Nanobody swaps against a Chryseolinea HAD-superfamily hydrolase

A tyrosine near the end of the target chain offers the only aromatic ring in a short strand that also holds a proline. That strand and the nearby loops and helices form the site a nanobody (VHH) faces on a Chryseolinea HAD-superfamily subfamily IB hydrolase (TIGR01490). Every structure and outcome here is a computer prediction, and none has been measured.

Target: MAQKHLVLFDFDGTLTRKDTLFAFIRFYHGTFRFLLGFAWLTPVMVLYMTKLIRNDRAKEIVLKHFFGNVPVTRLRTKGIEFATTVVPNLLREQGLALLKDYKQKQYDIAVVSASPEDWVGPWCAQWQIRCLATQLETRDNLLTGKIKGQNCFGEEKARRIREAYDLAGYDRIIAYGDSRGDREMLALATDPHYRSIV

Starting nanobody: QVQLQESGGGVVGPGGSLRLACAFSGRTSNLLRMAWFRQTPGEERDFVAAINMLFGIPSYGDFVEGRFTITRDNAKNTVNLQMNFLKPEDTADYYCAARERGQGLREYKYWGQGTQVTVSS

Predicted starting complex, target first:
């Protein structure tokens, strides 16, 4: 009997060695503005690391600082460029090997990421895999700095997956993640892999 | 190789509470999900609650409606089902089940003997 498999990958820290939000900010603004911006945002980073503010709130503050009032078309053009020229250098070799193997086996594959789809999406499109990622709010073709709906993190990852897939229709669900934001996604899996990609 | 033993069943009046425990032993390192099911004679088993053994994340059947809480006690190697606001409809045999890593979503390899819960009107 043919078995139907779903594979779920977290992106940042799982398929990539580094957080792509920070890498994209540095790519977009350059190293100097990146460092100045995060020096300015130090109180926010401290509050996030001490759990005094939520992940989604901290992310919106960062996004507003670096991308508020940026034209959507420019962000997306830079997102495609980043996915093509930078992300390949951030990929973990074992993660890429797994992706190639699962593609050859014709498994259903999704990337489930708290990073904005504006750059995760173009990368997924190159691989012809599904992208379930955080969406950025826009108004009048400008970024507001806010997240549209919910940050794709924690329970929202599980919700997005259930919305996109009929899980009961799969024999196996293989999932890879590396952080607390992946626990609910990993709990859906028949084969969870926590911090296993090097 | 994994043994499951339920306890805590009994008779209670409507609106009462019971706490079921499922002790697990043996080669338990591969256990991924533990669940409670219930069955009335002549009917199919109903899913009650489950807990993911990796992260302690619970899930519940629709009929639970917030009345039951599943927890894991690592010190005692038990999975507990706290049942509150019990109704006569909750009368059933309650079974503990366990699924190993790599089994299908609805495959439970290990089952306990069951414990009777009776809610008398």
């Amino acid at each position: 009997m043919a078995q139907k498999h779903l594979v779920l990958f977290d992106f940042d820290g799982t398929l990539t060695r580094k957080d792509t939000l920070f890498a994209f900010i540095r790519f977009y603004h350059g190293t100097f503005r990146f460092l100045l911006g995060f020096a300015w945002l130090t109180p926010v980073m401290v509050l996030y690391m001490t759990k005094l503010i939520r992940n989604d709130r901290a992310k919106e503050i960062v996004l507003k600082h670096f991308f508020g009032n940026v034209p959507v078309t420019r962000l997306r053009t830079k997102g495609i460029e980043f996915a093509t020229t930078v992300v390949p250098n951030l990929l973990r070799e074992q993660g890429l090997a797994l992706l190639k193997d699962y593609k050859q086996k014709q498994y259903d594959i999704a990337v489930v990421s708290a990073s904005p789809e504006d750059w995760v999406g173009p990368w997924c499109a190159q691989w012809q895999i599904r992208c379930l990622a955080t969406q950025l709010e826009t108004r009048d073709n400008l970024l507001t700095g806010k997240i549209k709906g919910q940050n794709c993190f924690g329970e929202e990852k599980a919700r997005r997956i259930r919305e996109a897939y009929d899980l009961a229709g799969y024999d196996r669900i293989i999932a890879y993640g590396d952080s607390r934001g992946d626990r609910e996604m990993l709990a859906l899996a028949t084969d969870p892999h926590y911090r296993s990609i090097v | 190789q994994v043994q499951l033993q339920e306890s805590g069943g009994g008779v209670v009046g409507p609106g009462g509470s019971l706490r079921l425990a499922c002790a697990f032993s043996g080669r338990t390192s591969n256990l991924l999900r533990m669940a409670w099911f219930r069955q009335t004679p002549g009917e199919e088993r109903d899913f009650v609650a489950a807990i993911n053994m990796l992260f302690g994340i619970p899930s519940y059947g629709d009929f639970v409606e917030g009345r039951f809480t599943i927890t894991r006690d690592n010190a005692k190697n038990t999975v507990n089902l706290q049942m509150n606001f019990l109704k006569p409809e909750d009368t059933a045999d309650y079974y503990c089940a366990a699924r190993e890593r790599g089994q299908g979503l609805r495959e439970y390899k290990y089952w306990g003997q069951g414990t009777q819960v009776t809610v008398s009107s």

Numbering is sequential along each chain, rather than by an antibody scheme. Every swap is in the nanobody, and each trial is compared with the parent sequence, the best design up to that point.

1. What does L32->K/R99->K, in CDR1 and CDR3, do? The modelled interaction gets weaker, and no reliable pose emerges. L32 rests against target T190 and P192, while R99 only grazes target A189. A charge may suit the leucine's largely nonpolar spot poorly, but the two swaps are not tested separately.

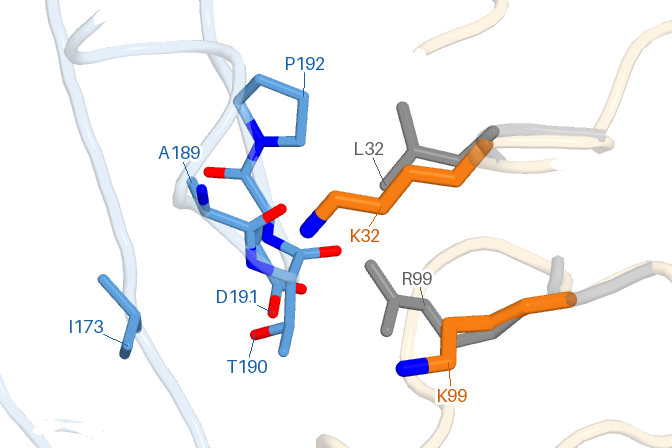
L32->K/R99->K laid onto the parent pose near target A189, T190 and P192, with old side chains gray, new ones orange and target residues blue. Here and below, any dashes link polar atoms that lie close in one sampled model; the description keeps to bonds found in a majority of the models.

2. How does R101->K in CDR3 fare? The calculation rates it about the same, so the parent sequence stays. R101 lies against target P192 and hydrogen-bonds to its backbone, whereas lysine only brushes target T190. That hydrogen bond appears dispensable.

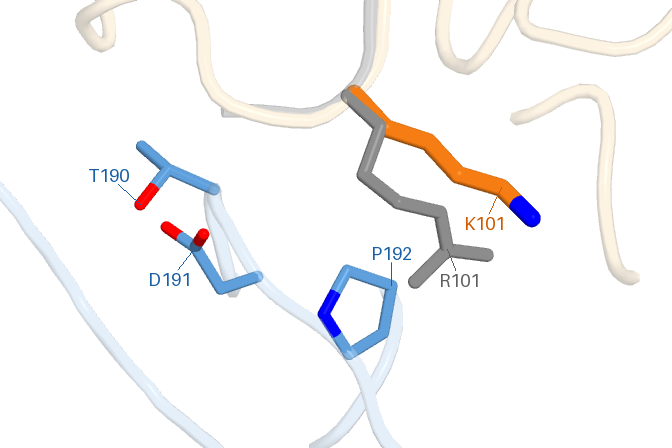
R101->K beside target T190, D191 and P192.

3. What follows from R99->S in CDR3? The modelled interaction hardly changes, and the swap is not kept. The faint contact with target A189 disappears, while binder L105 picks up target L167. Position 99 seems to contribute little directly.

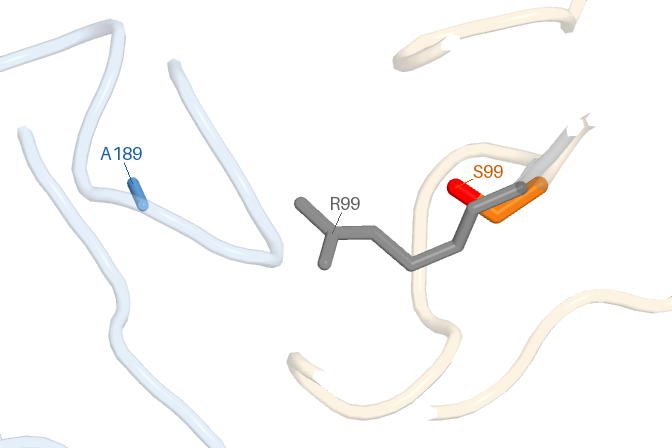
R99->S near target A189.

4. How is G104->R in CDR3 judged? It is favored by the calculation and enters the parent sequence. Glycine only skims target D171 and T190, but arginine forms a salt bridge with D171. Pairing a positive side chain with this carboxylate plausibly explains the gain.

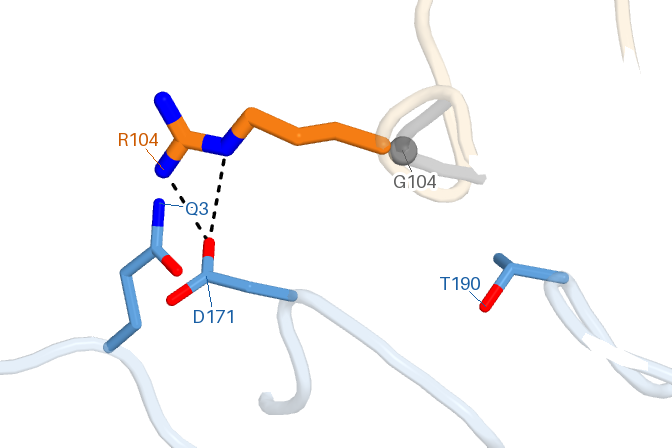
G104->R with target Q3, D171 and T190.

5. What happens with L54->M/G56->D in CDR2? The modelled interaction gets stronger, and both swaps are carried forward. Leucine contacts target P192, and the longer, flexible methionine reaches Y194 as well. Position 56 has no lasting target contact before or after. The added nonpolar contact is a likely cause, though neither swap can be credited alone.

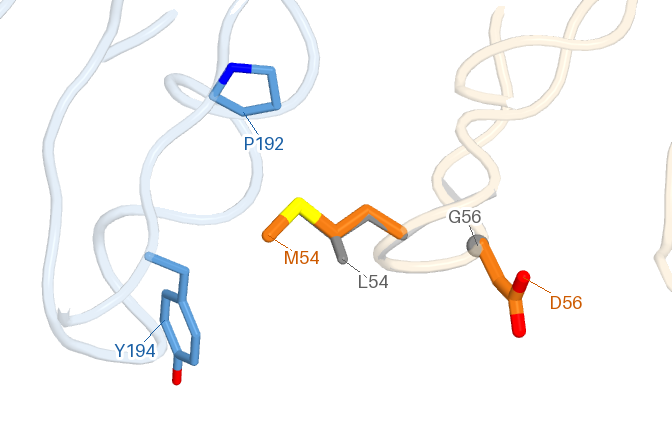
L54->M/G56->D near target P192 and Y194.

6. What is the effect of L105->G in CDR3? The calculation strongly disfavors it and finds no dependable pose. L105 nestles against target I173 and T190, and its backbone hydrogen-bonds to that of D171. Glycine removes the hydrophobic side chain and may also loosen the backbone that makes this bond.

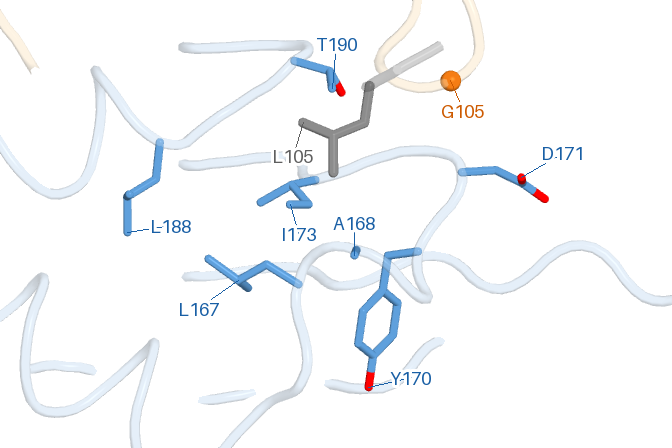
L105->G among target L167, D171, I173 and T190.

7. Where does I57->D/Q103->S, in CDR2 and CDR3, lead? The modelled interaction becomes much weaker, with no trustworthy pose. I57 lies along target R183, E184 and A187, while Q103 is at the fringe of target R172 and T190. Aspartate would replace a nonpolar contact with a negative charge near E184, making it the likelier culprit, although the pair leaves this unproven.

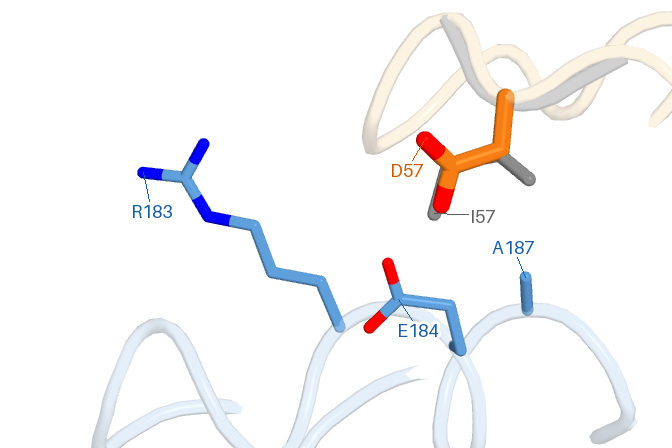
I57->D laid onto the parent pose beside target R183, E184 and A187.

8. What does R104->G in CDR3 do to the current parent sequence? It is disfavored by the calculation. The salt bridge to target D171 gives way to slight contacts with D171, R172 and T190. This mirrors trial 4, suggesting that arginine still helps after the CDR2 swaps.

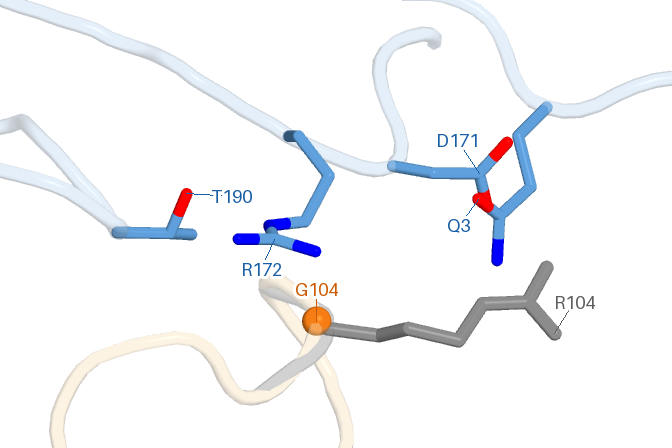
R104->G with target Q3, D171, R172 and T190.

9. How does R106->Y in CDR3 compare? The calculation comes out roughly level, and R106 stays. Tyrosine settles against target A168, which arginine only grazes, and binder R104 and L105 gain packing with target D171 and L167, respectively. However, binder I57 loses target A187, and L105 loses its backbone bond to D171. Gains and losses may cancel.

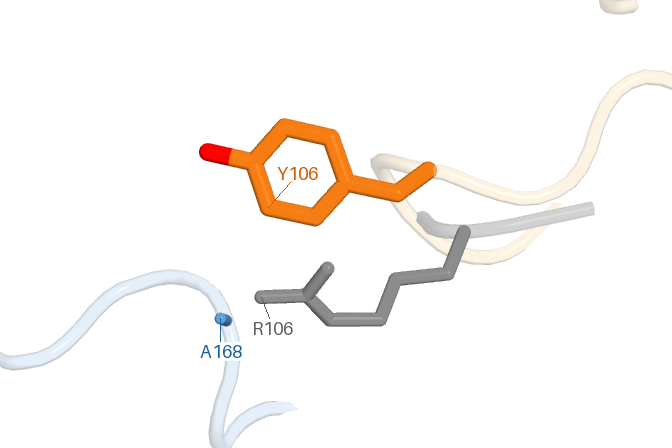
R106->Y next to target A168.

10. What comes of M54->F/R101->F, in CDR2 and CDR3? The pair is heavily disfavored by the calculation, and the pose becomes uncertain. In the parent, M54 touches target P192 and Y194, and R101 hydrogen-bonds to the P192 backbone. Trial 2 loses that bond at little cost, so crowding by either rigid ring, or both, is a more plausible explanation.

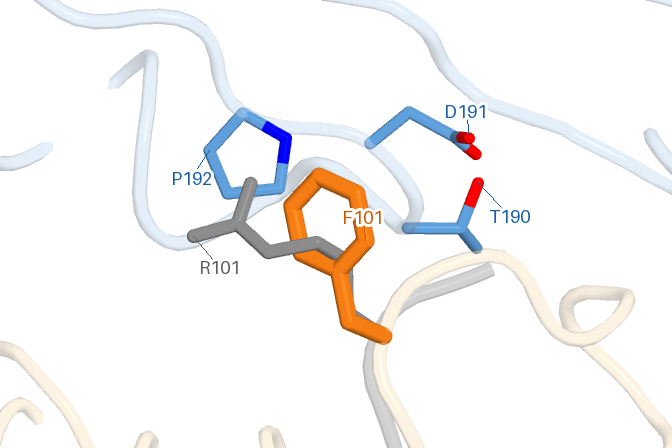
R101->F beside target T190, D191 and P192.

11. What about M54->I in CDR2? The modelled interaction gets far weaker. Methionine covers target P192 and Y194, whereas isoleucine scarcely reaches P192. Binder F55 also loses Y194, though its backbone gains a hydrogen bond to target R183. Since leucine is tolerated at 54, the trouble may be isoleucine's branching close to the backbone.

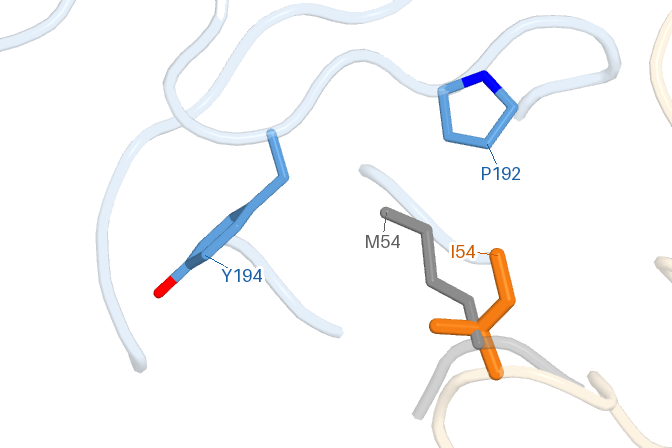
M54->I near target P192 and Y194.

12. How does the model treat R106->P in CDR3? The swap is disfavored by the calculation. The light touch on target A168 vanishes, and binder M54 loses target Y194. Tyrosine is tolerated at 106, so proline's constrained backbone, which may shift the binder, is a better explanation than lost charge alone.

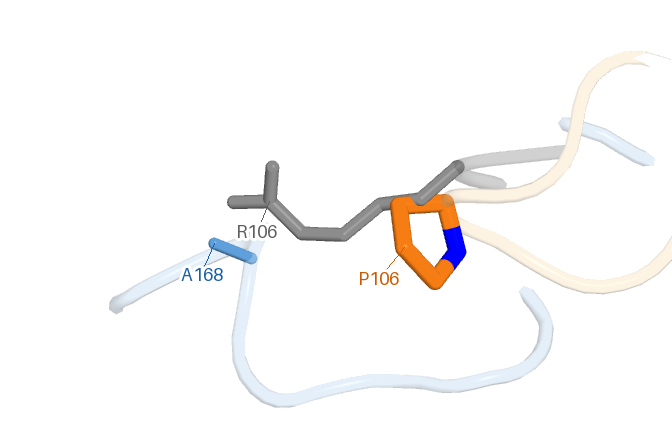
R106->P near target A168.

13. What results from F55->R in CDR2? The modelled interaction weakens sharply, and no pose can be assigned with confidence. F55 sits against target R183, L186 and Y194. Arginine probably fits this largely nonpolar surface less well than an aromatic ring, and it would bring a like charge close to R183.

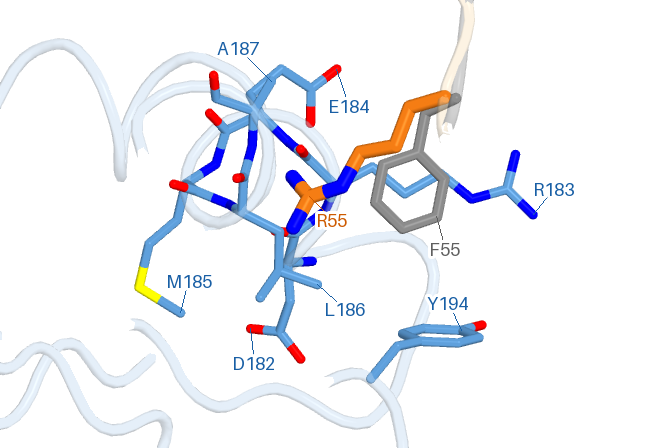
F55->R laid onto the parent pose near target R183, L186 and Y194.

14. What does Q103->A in CDR3 bring? The calculation favors it, and it joins the parent sequence. Glutamine and alanine both make only marginal contact with target R172 and T190, so the contacts at this position do not explain the gain.

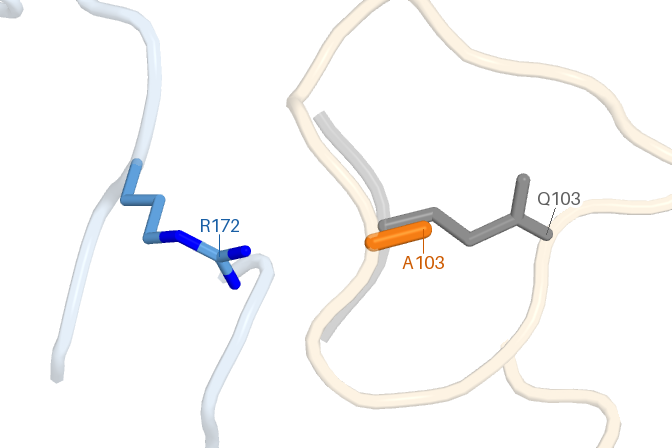
Q103->A beside target R172.

15. How does R104->G/R106->K in CDR3 fare? The modelled interaction gets weaker, and both arginines stay. In this parent, R104 only brushes target Q3, D171 and T190, while R106 makes the D171 salt bridge and hydrogen-bonds to the backbone of target A168. Lysine keeps the hydrogen bond but not the bridge, and glycine makes only faint contacts. Losing the charge pair may be the cost, but either swap could contribute.

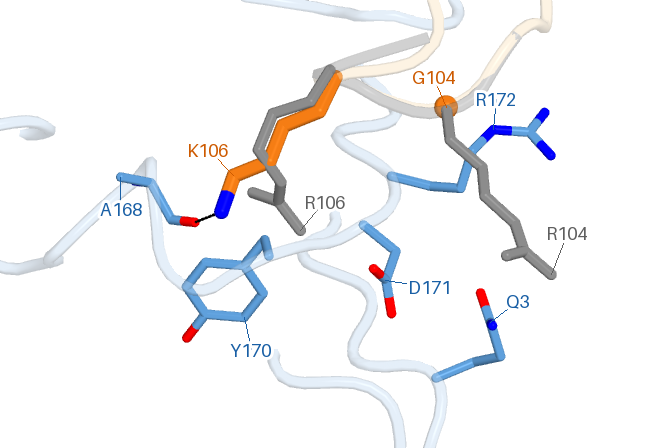
R104->G/R106->K near target A168, D171 and R172.

The best design carries L54->M/G56->D/Q103->A/G104->R. The calculation favors it over the start by a wide margin, with moderate confidence in its interface.

Final nanobody: QVQLQESGGGVVGPGGSLRLACAFSGRTSNLLRMAWFRQTPGEERDFVAAINMMFDIPSYGDFVEGRFTITRDNAKNTVNLQMNFLKPEDTADYYCAARERGARLREYKYWGQGTQVTVSS

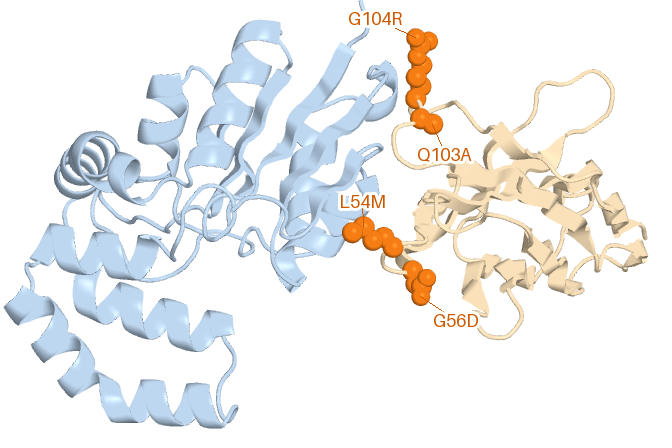
The final complex, with the target pale blue, the nanobody pale orange and side chains that differ from the start as orange spheres.

For this target, the predictions favor nonpolar side chains at the main contacts. In CDR2, these are methionine at 54 against target P192 and Y194, phenylalanine at 55 against R183, L186 and Y194, and isoleucine at 57 along R183, E184 and A187. Binder N52 also meets target A187, and L32 in CDR1 covers target T190 and P192.

In CDR3, they favor leucine at 105 against target I173 and T190, with backbone hydrogen bonds from binder L105 to target D171 and from binder G102 to target R172 and T190. They also favor alanine at 103 and arginine within reach of D171, where 104 or 106 supplies the salt bridge depending on the design. Positions 99 and 101 tolerate serine and lysine, respectively.

The predictions argue against isoleucine at 54, arginine at 55, glycine at 104 or 105, and proline at 106. Charges at 32 or 57 and phenylalanine at 54 or 101 are also suspect, though each is tried only alongside another swap.